The target is an amidohydrolase family protein from the Terrabacteria group, possibly a single domain of it.

Target sequence: MGIRNIHIHKGPTITPLNRDAFDVADVDDAASCFPELNFIVEHVGLPRLEDFCWIATQEKNVYAGLAVAIALIHDRPRYFAHIISELLYWLDEDRIIFGSDYAIWEPKWIIEKFLEFELPEDIQEETGVTFDLEVKKKILAGNAARLYNIDIEKQKEKLKNCQLSKRIA

Starting minibinder sequence: GDFIYLFFLFFFDDDDDFYIIFHFSADDFDDDSVDFLSKKVRIAAEFLDGGSKFTPEELADFVREDATSDSTIIISPDGIYVDN

The two are predicted to dock like this:
């Protein structure tokens, strides 16, 4: 049986979702019962980040999805720094992903903000985490590519040689 | 079809060109799948180059003719590729 990845939306997303849809406790039961599956929790259970981190610490097949939460980098940069540093501390850099089937496209400038973002010095000292370019590349692409067996370099080579890219270019 | 997975991977090369990879999977590849996927491809193309050279109809025809129920689509400023 191959690895299967399940996307779960927990956190403030689209009203009128009921409050039970925001409770991460059900993820703990699912992850425990199906250890062969990976569970990607979109929006990281916000505003209940600590509940999400607790579950993800105990269940190693639980992943953090940053979709809507990454938008906070613009409006609430210190809160974003708190979110990302807690995720790096409790889950490490390998269980955080950016892209998923979320409904809202992020503007290119948010990706650029993410790449430029640096954790405040006090947060780095408190948590001991690193948020450098290598970590950012894992979150933007590498972790999801691993989960879905996508060879990014092979796909780039195919693009350069495919008939369709010539039609566009 | 049952469930459609669509994943966005954002990566860049040494020249800071961004690439987007869509991974698409569905039980059936019907008109609803074509419509959904072509809209996402258009949005991604506009994201990368600030404006798409292609109309929604051209992208829908591309998706209908080249994509399947289990496709990976890579998008760059230089072009679009489908891997089945």
């Amino acid at each position: 049986m191959g690895i299967r990845n399940i996307h779960i939306h927990k956190g403030p997303t689209i009203t009128p979702l009921n409050r039970d849809a925001f409770d991460v406790a059900d993820v703990d039961d699912a992850a425990s019962c199906f250890p062969e599956l990976n569970f990607i929790v979109e929006h990281v259970g916000l505003p209940r980040l600590e509940d999400f981190c607790w579950i993800a610490t105990q269940e190693k097949n639980v992943y953090a999805g940053l979709a809507v939460a990454i938008a906070l980098i613009h409006d609430r940069p210190r809160y974003f720094a708190h979110i990302i540093s807690e995720l790096l501390y409790w889950l490490d850099e390998d269980r955080i992903i950016f892209g998923s089937d979320y409904a809202i496209w992020e503007p290119k400038w948010i990706i650029e903000k993410f790449l430029e973002f640096e954790l405040p010095e006090d947060i780095q000292e408190e948590t001991g985490v690193t948020f450098d370019l290598e970590v950012k590349k894992k979150i933007l692409a590498g972790n999801a590519a691993r989960l879905y067996n996508i060879d990014i370099e092979k796909q780039k080579e195919k693009l350069k040689n495919c008939q369709l890219s010539k039609r566009i270019a | 079809g049952d469930f459609i997975y669509l994943f966005f991977l954002f990566f860049f090369d040494d020249d800071d060109d961004f690439y987007i990879i869509f991974h698409f999977s569905a039980d059936d590849f019907d008109d609803d799948s074509v419509d959904f996927l072509s809209k996402k491809v258009r949005i991604a193309a506009e994201f990368l180059d600030g404006g798409s050279k292609f109309t929604p109809e051209e992208l829908a025809d591309f998706v209908r003719e080249d994509a399947t129920s289990d496709s990976t689509i890579i998008i760059s400023p230089d072009g679009i590729y489908v891997d089945n």

All structures and binding outcomes described here are computed predictions, and none has been measured experimentally.

The first candidate carries F54Y, at a binder loop residue that rests against the target's Ile168. Predicted binding is essentially unchanged, and the starting sequence remains the working design. Tyr54 keeps that contact and hydrogen-bonds to the backbone of target Ala169, but the pose shifts and binder Phe10 loses its backbone hydrogen bond to target Leu140. These changes may offset each other.

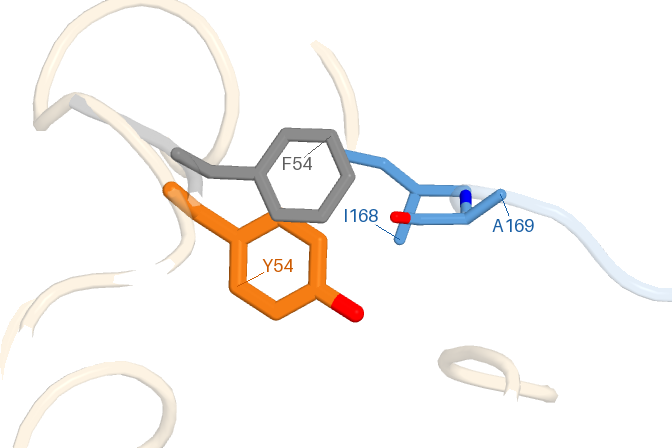
F54Y near target Ile168 and Ala169, with the old binder laid onto the new pose, the old side chain in gray, the new one in orange and target residues in blue. These views use one predicted model apiece and draw its polar contacts as dashes; only those that persist from model to model count as bonds in the text.

F22R replaces a phenylalanine in the binder's second strand that has no persistent target contact. The result is a predicted loss, and the mutation is dropped. The complex cannot be modelled with confidence, so contacts offer no explanation; a charge here may disturb the binder's own fold.

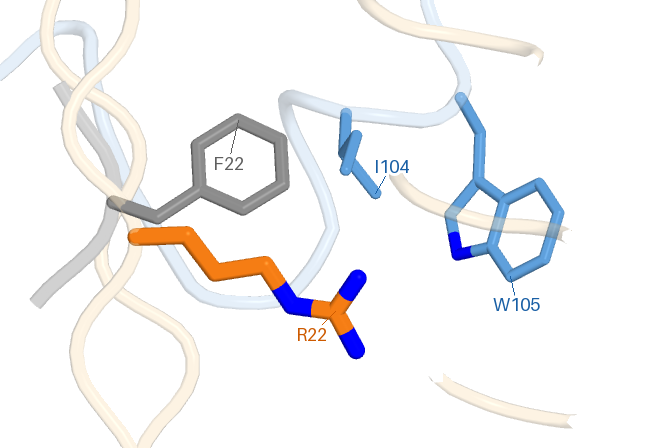
F22R with target Ile104 and Trp105.

The next candidate combines F11Y and Y81L. Binder Phe11, in the first strand, touches target Ile152 and Lys156, while Tyr81, in the fourth, lies against target Lys158, Leu159 and Cys162. The modelled interface improves, and this becomes the working design. Tyr11 keeps the old contacts, reaches target Ala141 and hydrogen-bonds to Glu153, while Leu81 gives up Cys162. The added hydroxyl is a plausible contributor, although the two effects are not separated.

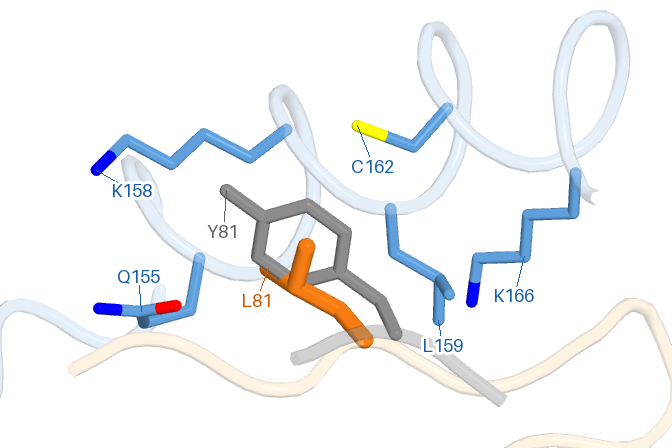
Y81L with target Gln155, Lys158, Leu159 and Cys162.

K40E reverses a charge in the binder's first helix, where the lysine only grazes target Asp101 and Ile104. The calculation shows no clear preference, and Lys40 stays. The glutamate brushes target Tyr102 and Ile104, probably too lightly for its charge to matter.

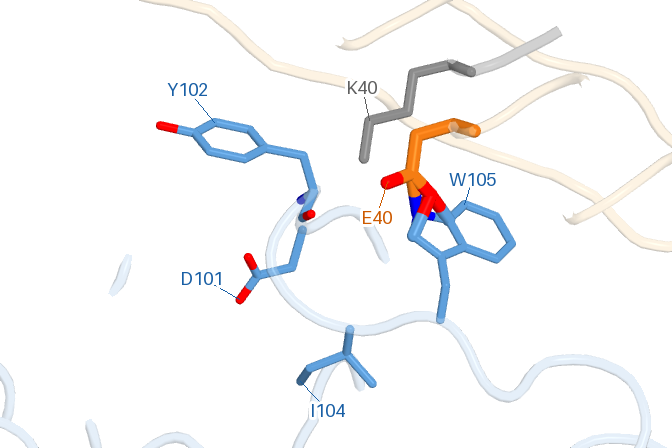
K40E with target Asp101, Tyr102 and Ile104.

L9S and I80W are tested together. Binder Leu9, in the first strand, sits against target Ala141, Ala144 and Ala145, and Ile80, in the fourth, makes marginal contact with target Leu159. A large predicted loss follows, and neither is kept. No reliable complex emerges. Serine may leave the alanine patch poorly covered, or the bulky tryptophan may be hard to accommodate.

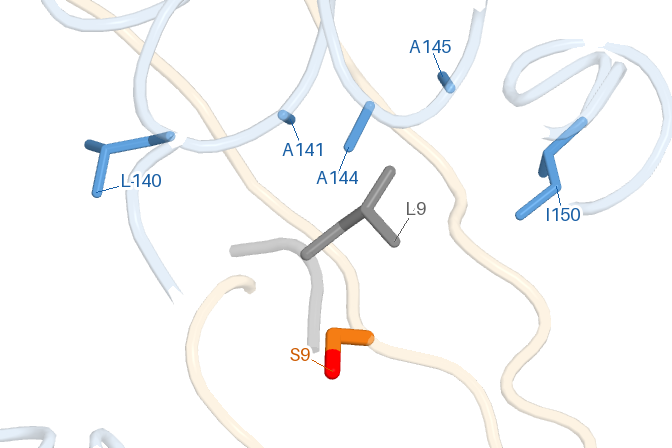
L9S laid onto the earlier design's pose, with target Ala141, Ala144 and Ala145.

L81T changes the binder leucine lying against target Lys158 and Leu159. The predicted effect is neutral, so the working design keeps Leu81. Threonine reaches the same residues, suggesting that a small, partly polar side chain suffices here.

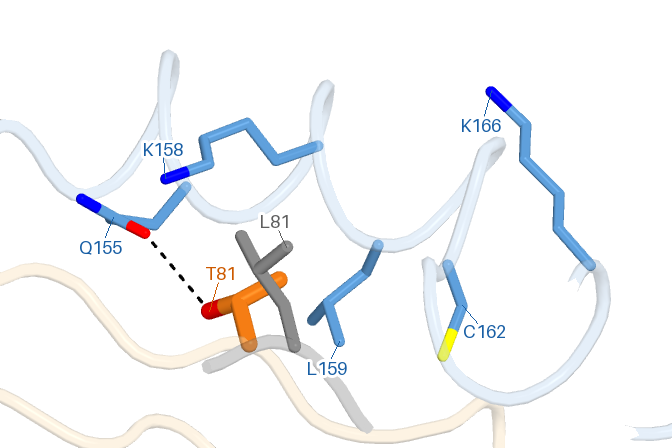
L81T with target Lys158 and Leu159.

F7H alters a first-strand binder residue that contacts target Tyr148 and Ile150. The mutation is predicted to strengthen binding and enters the working design. The histidine touches target Ser100 and Tyr148 and hydrogen-bonds to the latter, while binder Leu9 and His23 pick up target Ile150. An imidazole probably suits this partly polar site because it preserves ring packing while offering a hydrogen bond.

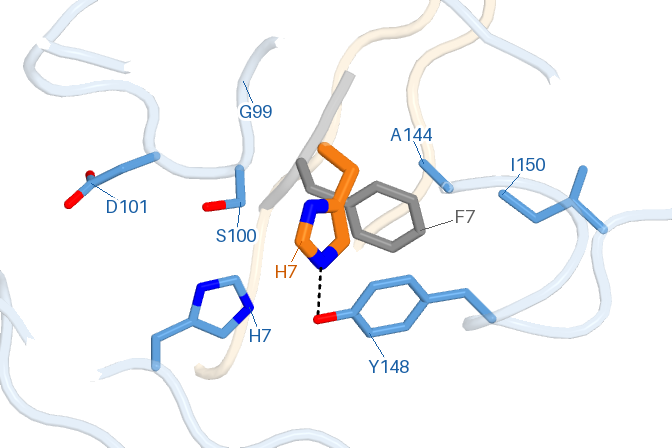
F7H with target Ser100, Tyr148 and Ile150.

Next come L9V and K53I. Binder Leu9 now covers target Ala141, Ala144, Ala145 and Ile150, whereas Lys53, in a loop, has no regular target partner. The pair is strongly disfavored by the calculation and is discarded. Val9 reaches only Ala141 and Ala144, Ile53 stays off the target, and binder Asp13 loses its salt bridge to target Lys156. Valine may be too short for the patch, though K53I could also contribute.

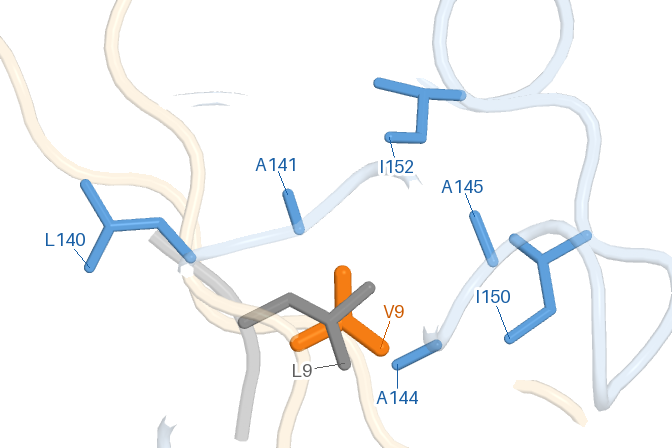
L9V with target Ala141, Ala144, Ala145 and Ile150.

Another candidate pairs D2T with I80L. Binder Asp2 is a loop residue with no lasting target contact, and Ile80 skims target Leu159, Leu164 and Ser165. The predicted effect is negative, and the working design stands. Thr2 gains no partner, and Leu80 skims only Leu159. Such slight contact changes do not explain the result.

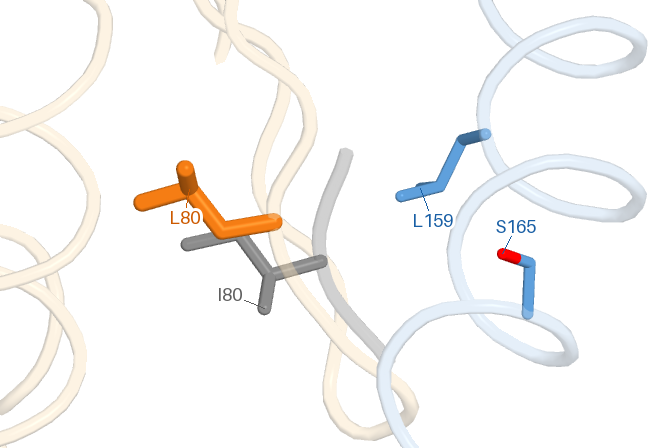
I80L with target Leu159 and Ser165.

H23M is combined with E46R. Binder His23, in the second strand, touches target Tyr148 and Ile150, and Glu46, in the first helix, has a backbone-mediated hydrogen bond with target Lys108. The modelled interface deteriorates sharply, and both mutations are rejected. The binder's placement becomes uncertain. Removing a ring beside Tyr148 and bringing a positive charge near Lys108 are both possible causes.

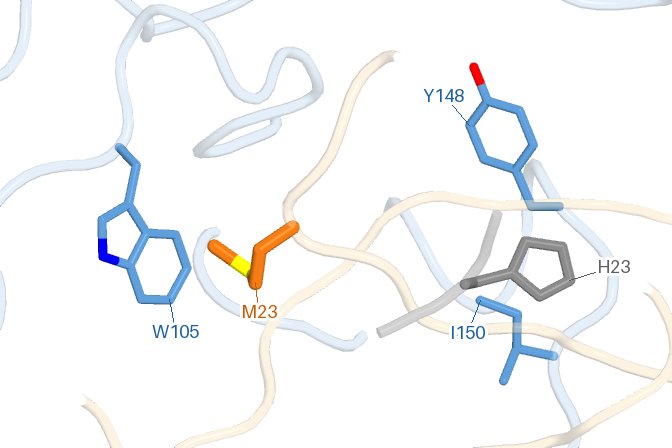
H23M laid onto the earlier design's pose, with target Tyr148 and Ile150.

The following candidate carries F12L and F18Y. Binder Phe12, in the first strand, contacts target Leu115 and Lys137, while Phe18, in the second, has no stable contact at this stage. Together they give a predicted gain and join the working design. Leu12 keeps only Lys137, and Tyr18 stays clear of the target. Elsewhere, binder His7 meets the target's own His7, Phe8 meets target Ile111, and Asp14 forms a salt bridge with target Lys137. The first strand may settle better, but neither mutation can be credited alone.

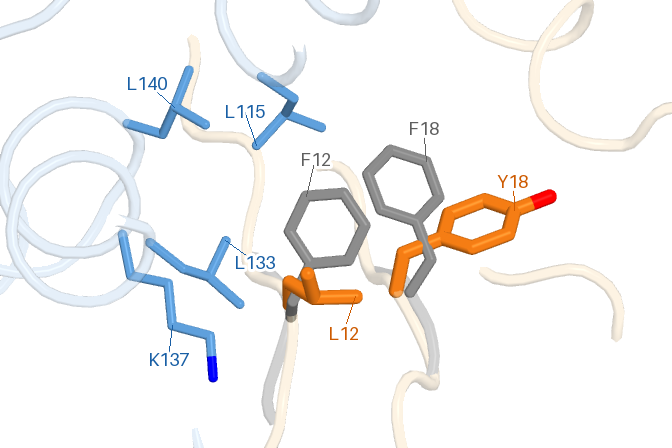
F12L and F18Y with target Leu115, Leu133, Lys137 and Leu140.

L9F and I74F introduce two aromatic rings. Binder Leu9 spans the target's alanine patch and Ile150, and Ile74, in the third strand, rests on target Gln155, Lys156 and Leu159. The combination is predicted to weaken binding greatly and is not retained. Phe9 trades Ala145 for target Tyr148, Phe74 touches only Ile150 and Gln155, and binder Asp83 loses its salt bridge to target Lys158. Either ring may be too bulky for its site.

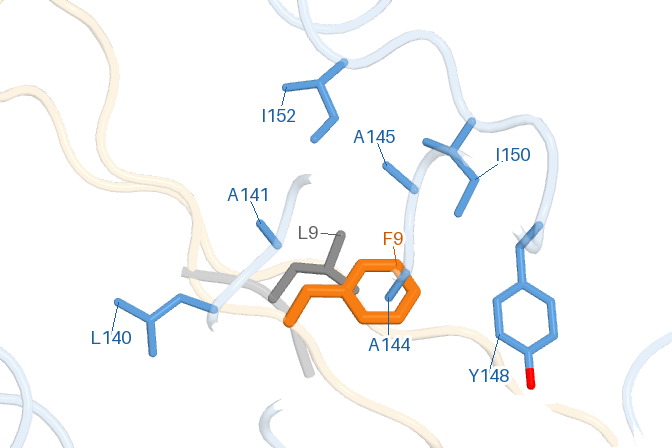
L9F with target Ala141, Ala144, Ala145, Tyr148 and Ile150.

F8V shortens a first-strand binder residue that touches target Phe98, Pro107 and Ile111. Predicted binding holds about level, and Phe8 is retained. Valine contacts only target Ser100, while binder Tyr18 picks up target Leu115. The ring appears dispensable, perhaps because packing elsewhere compensates.

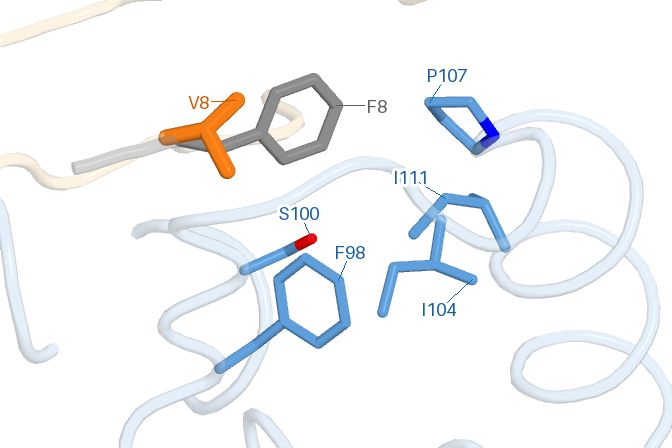
F8V with target Phe98, Ser100, Pro107 and Ile111.

I43N is tested with F54Y. Binder Ile43, in the first helix, touches target Pro107, and Phe54 by now has no consistent target contact. This candidate is favored by the calculation and becomes the working design. Neither new side chain engages the target steadily, but binder Phe8 gains a backbone hydrogen bond to target Gly99 and Tyr5 reaches target Tyr148. The benefit therefore seems indirect. F54Y alone was neutral, which points tentatively to I43N, although that test used a different background.

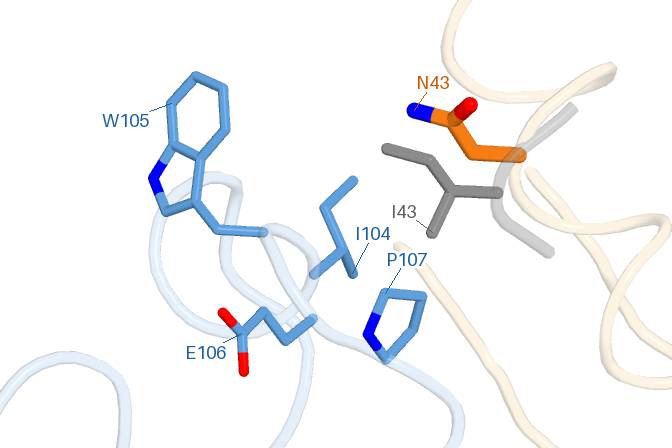
I43N with target Ile104, Trp105 and Pro107.

L9F is next paired with G50L. Binder Leu9 still covers the target's alanines and Ile150, while Gly50 lies in a loop without sustained target contact. The calculation gives a large predicted loss, and the working design is unchanged. Phe9 misses Ala145, Leu50 finds no partner, and the backbone bond from binder Phe8 to target Gly99 disappears. The ring may displace the strand, or the loop may need glycine's flexibility.

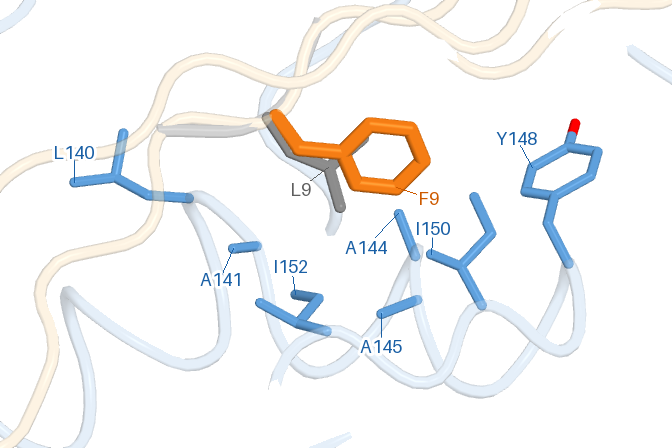
L9F with target Ala141, Ala144, Ala145 and Ile150.

A further candidate carries E58Q and L81R. Binder Glu58, in the second helix, has no steady partner on the target, and Leu81 touches target Lys158 and Leu159. The modelled interface deteriorates, so both are set aside. Gln58 remains out of contact. Arg81 keeps the packing and adds target Cys162, but brings its positive charge close to Lys158. Repulsion is a plausible cause, given that tyrosine, leucine and threonine are all accommodated here.

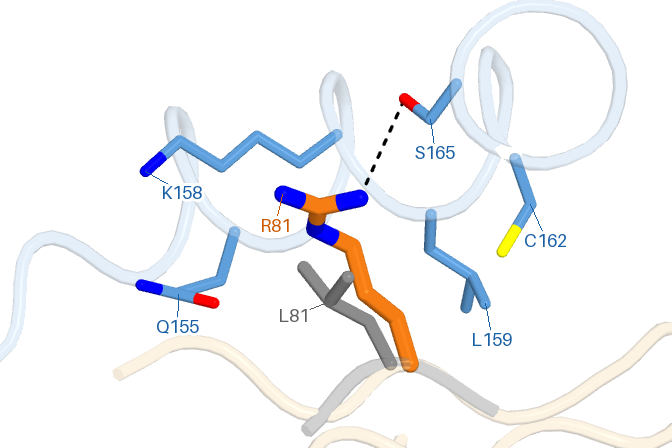
L81R with target Lys158, Leu159 and Cys162.

L9F and L81R are then combined, replacing the binder leucines on the target's alanine patch and beside its Lys158 and Leu159. The predicted effect is negative, and both leucines stay. Phe9 preserves all of leucine's contacts this time, while Arg81 again sits near the like charge of Lys158. The loss is milder than in the other Phe9 candidates, suggesting that their partner mutations contributed to those larger losses.

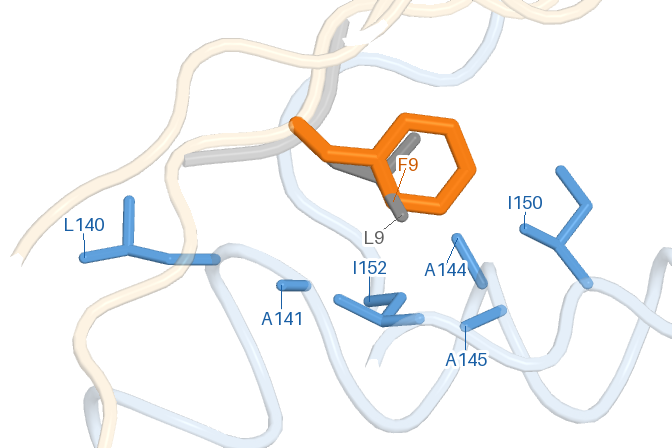
L9F with target Ala141, Ala144, Ala145 and Ile150.

F10I is tested with E46R. Binder Phe10, in the first strand, lies against target Ile111 and Leu140 and shares a backbone hydrogen bond with Leu140; Glu46 touches target Lys108. The pair is strongly disfavored by the calculation and is not adopted. Ile10 preserves those interactions, Arg46 only grazes Lys108, and binder Phe8 loses target Ile111. Both E46R candidates show large predicted losses, consistent with repulsion from Lys108, but the mutation is never tested alone.

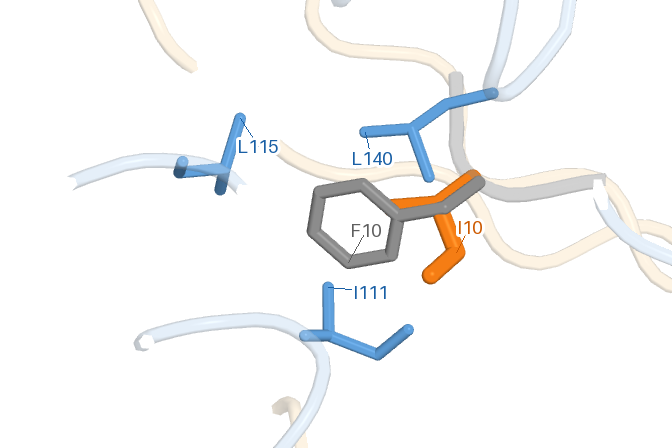
F10I with target Ile111, Leu115 and Leu140.

The best design overall carries F7H, F11Y, F12L, F18Y, I43N, F54Y and Y81L. Its interface is modelled with confidence, and its predicted binding is far better than that of the starting design.

Final sequence: GDFIYLHFLFYLDDDDDYYIIFHFSADDFDDDSVDFLSKKVRNAAEFLDGGSKYTPEELADFVREDATSDSTIIISPDGILVDN

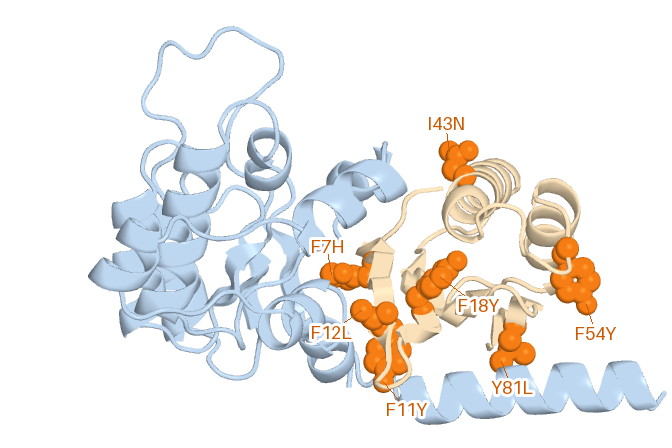
The whole final complex, with the target in pale blue, the binder in pale orange and side chains that differ from the start as orange spheres.

For this target, the predictions favor an interface built on the binder's first strand, held by backbone hydrogen bonds from Phe8 and Phe10 to target Gly99 and Leu140. Leucine is the preferred residue at binder position 9, covering target Ala141, Ala144, Ala145 and Ile150. Every candidate with serine, valine or phenylalanine there fares worse, though each has a second mutation. On either side, the predictions favor rings that can hydrogen-bond: His7 against target Tyr148, the only gain traced to a single mutation, and Tyr11 reaching target Glu153.

Hydrophobic support comes from binder Phe10 and Phe47 on target Ile111, His23 on Tyr148 and Ile150, and Tyr19, Ile74 and Leu81 on Leu159. The target's lysines suit acidic neighbors, with binder Asp13 at Lys156, Glu46 at Lys108 and Asp83 at Lys158. Binder positions 8, 40 and 81 tolerate valine, glutamate and threonine, respectively. The predictions argue against arginine at binder position 22 and, less directly, against arginine at 46 or 81, where it approaches a target lysine.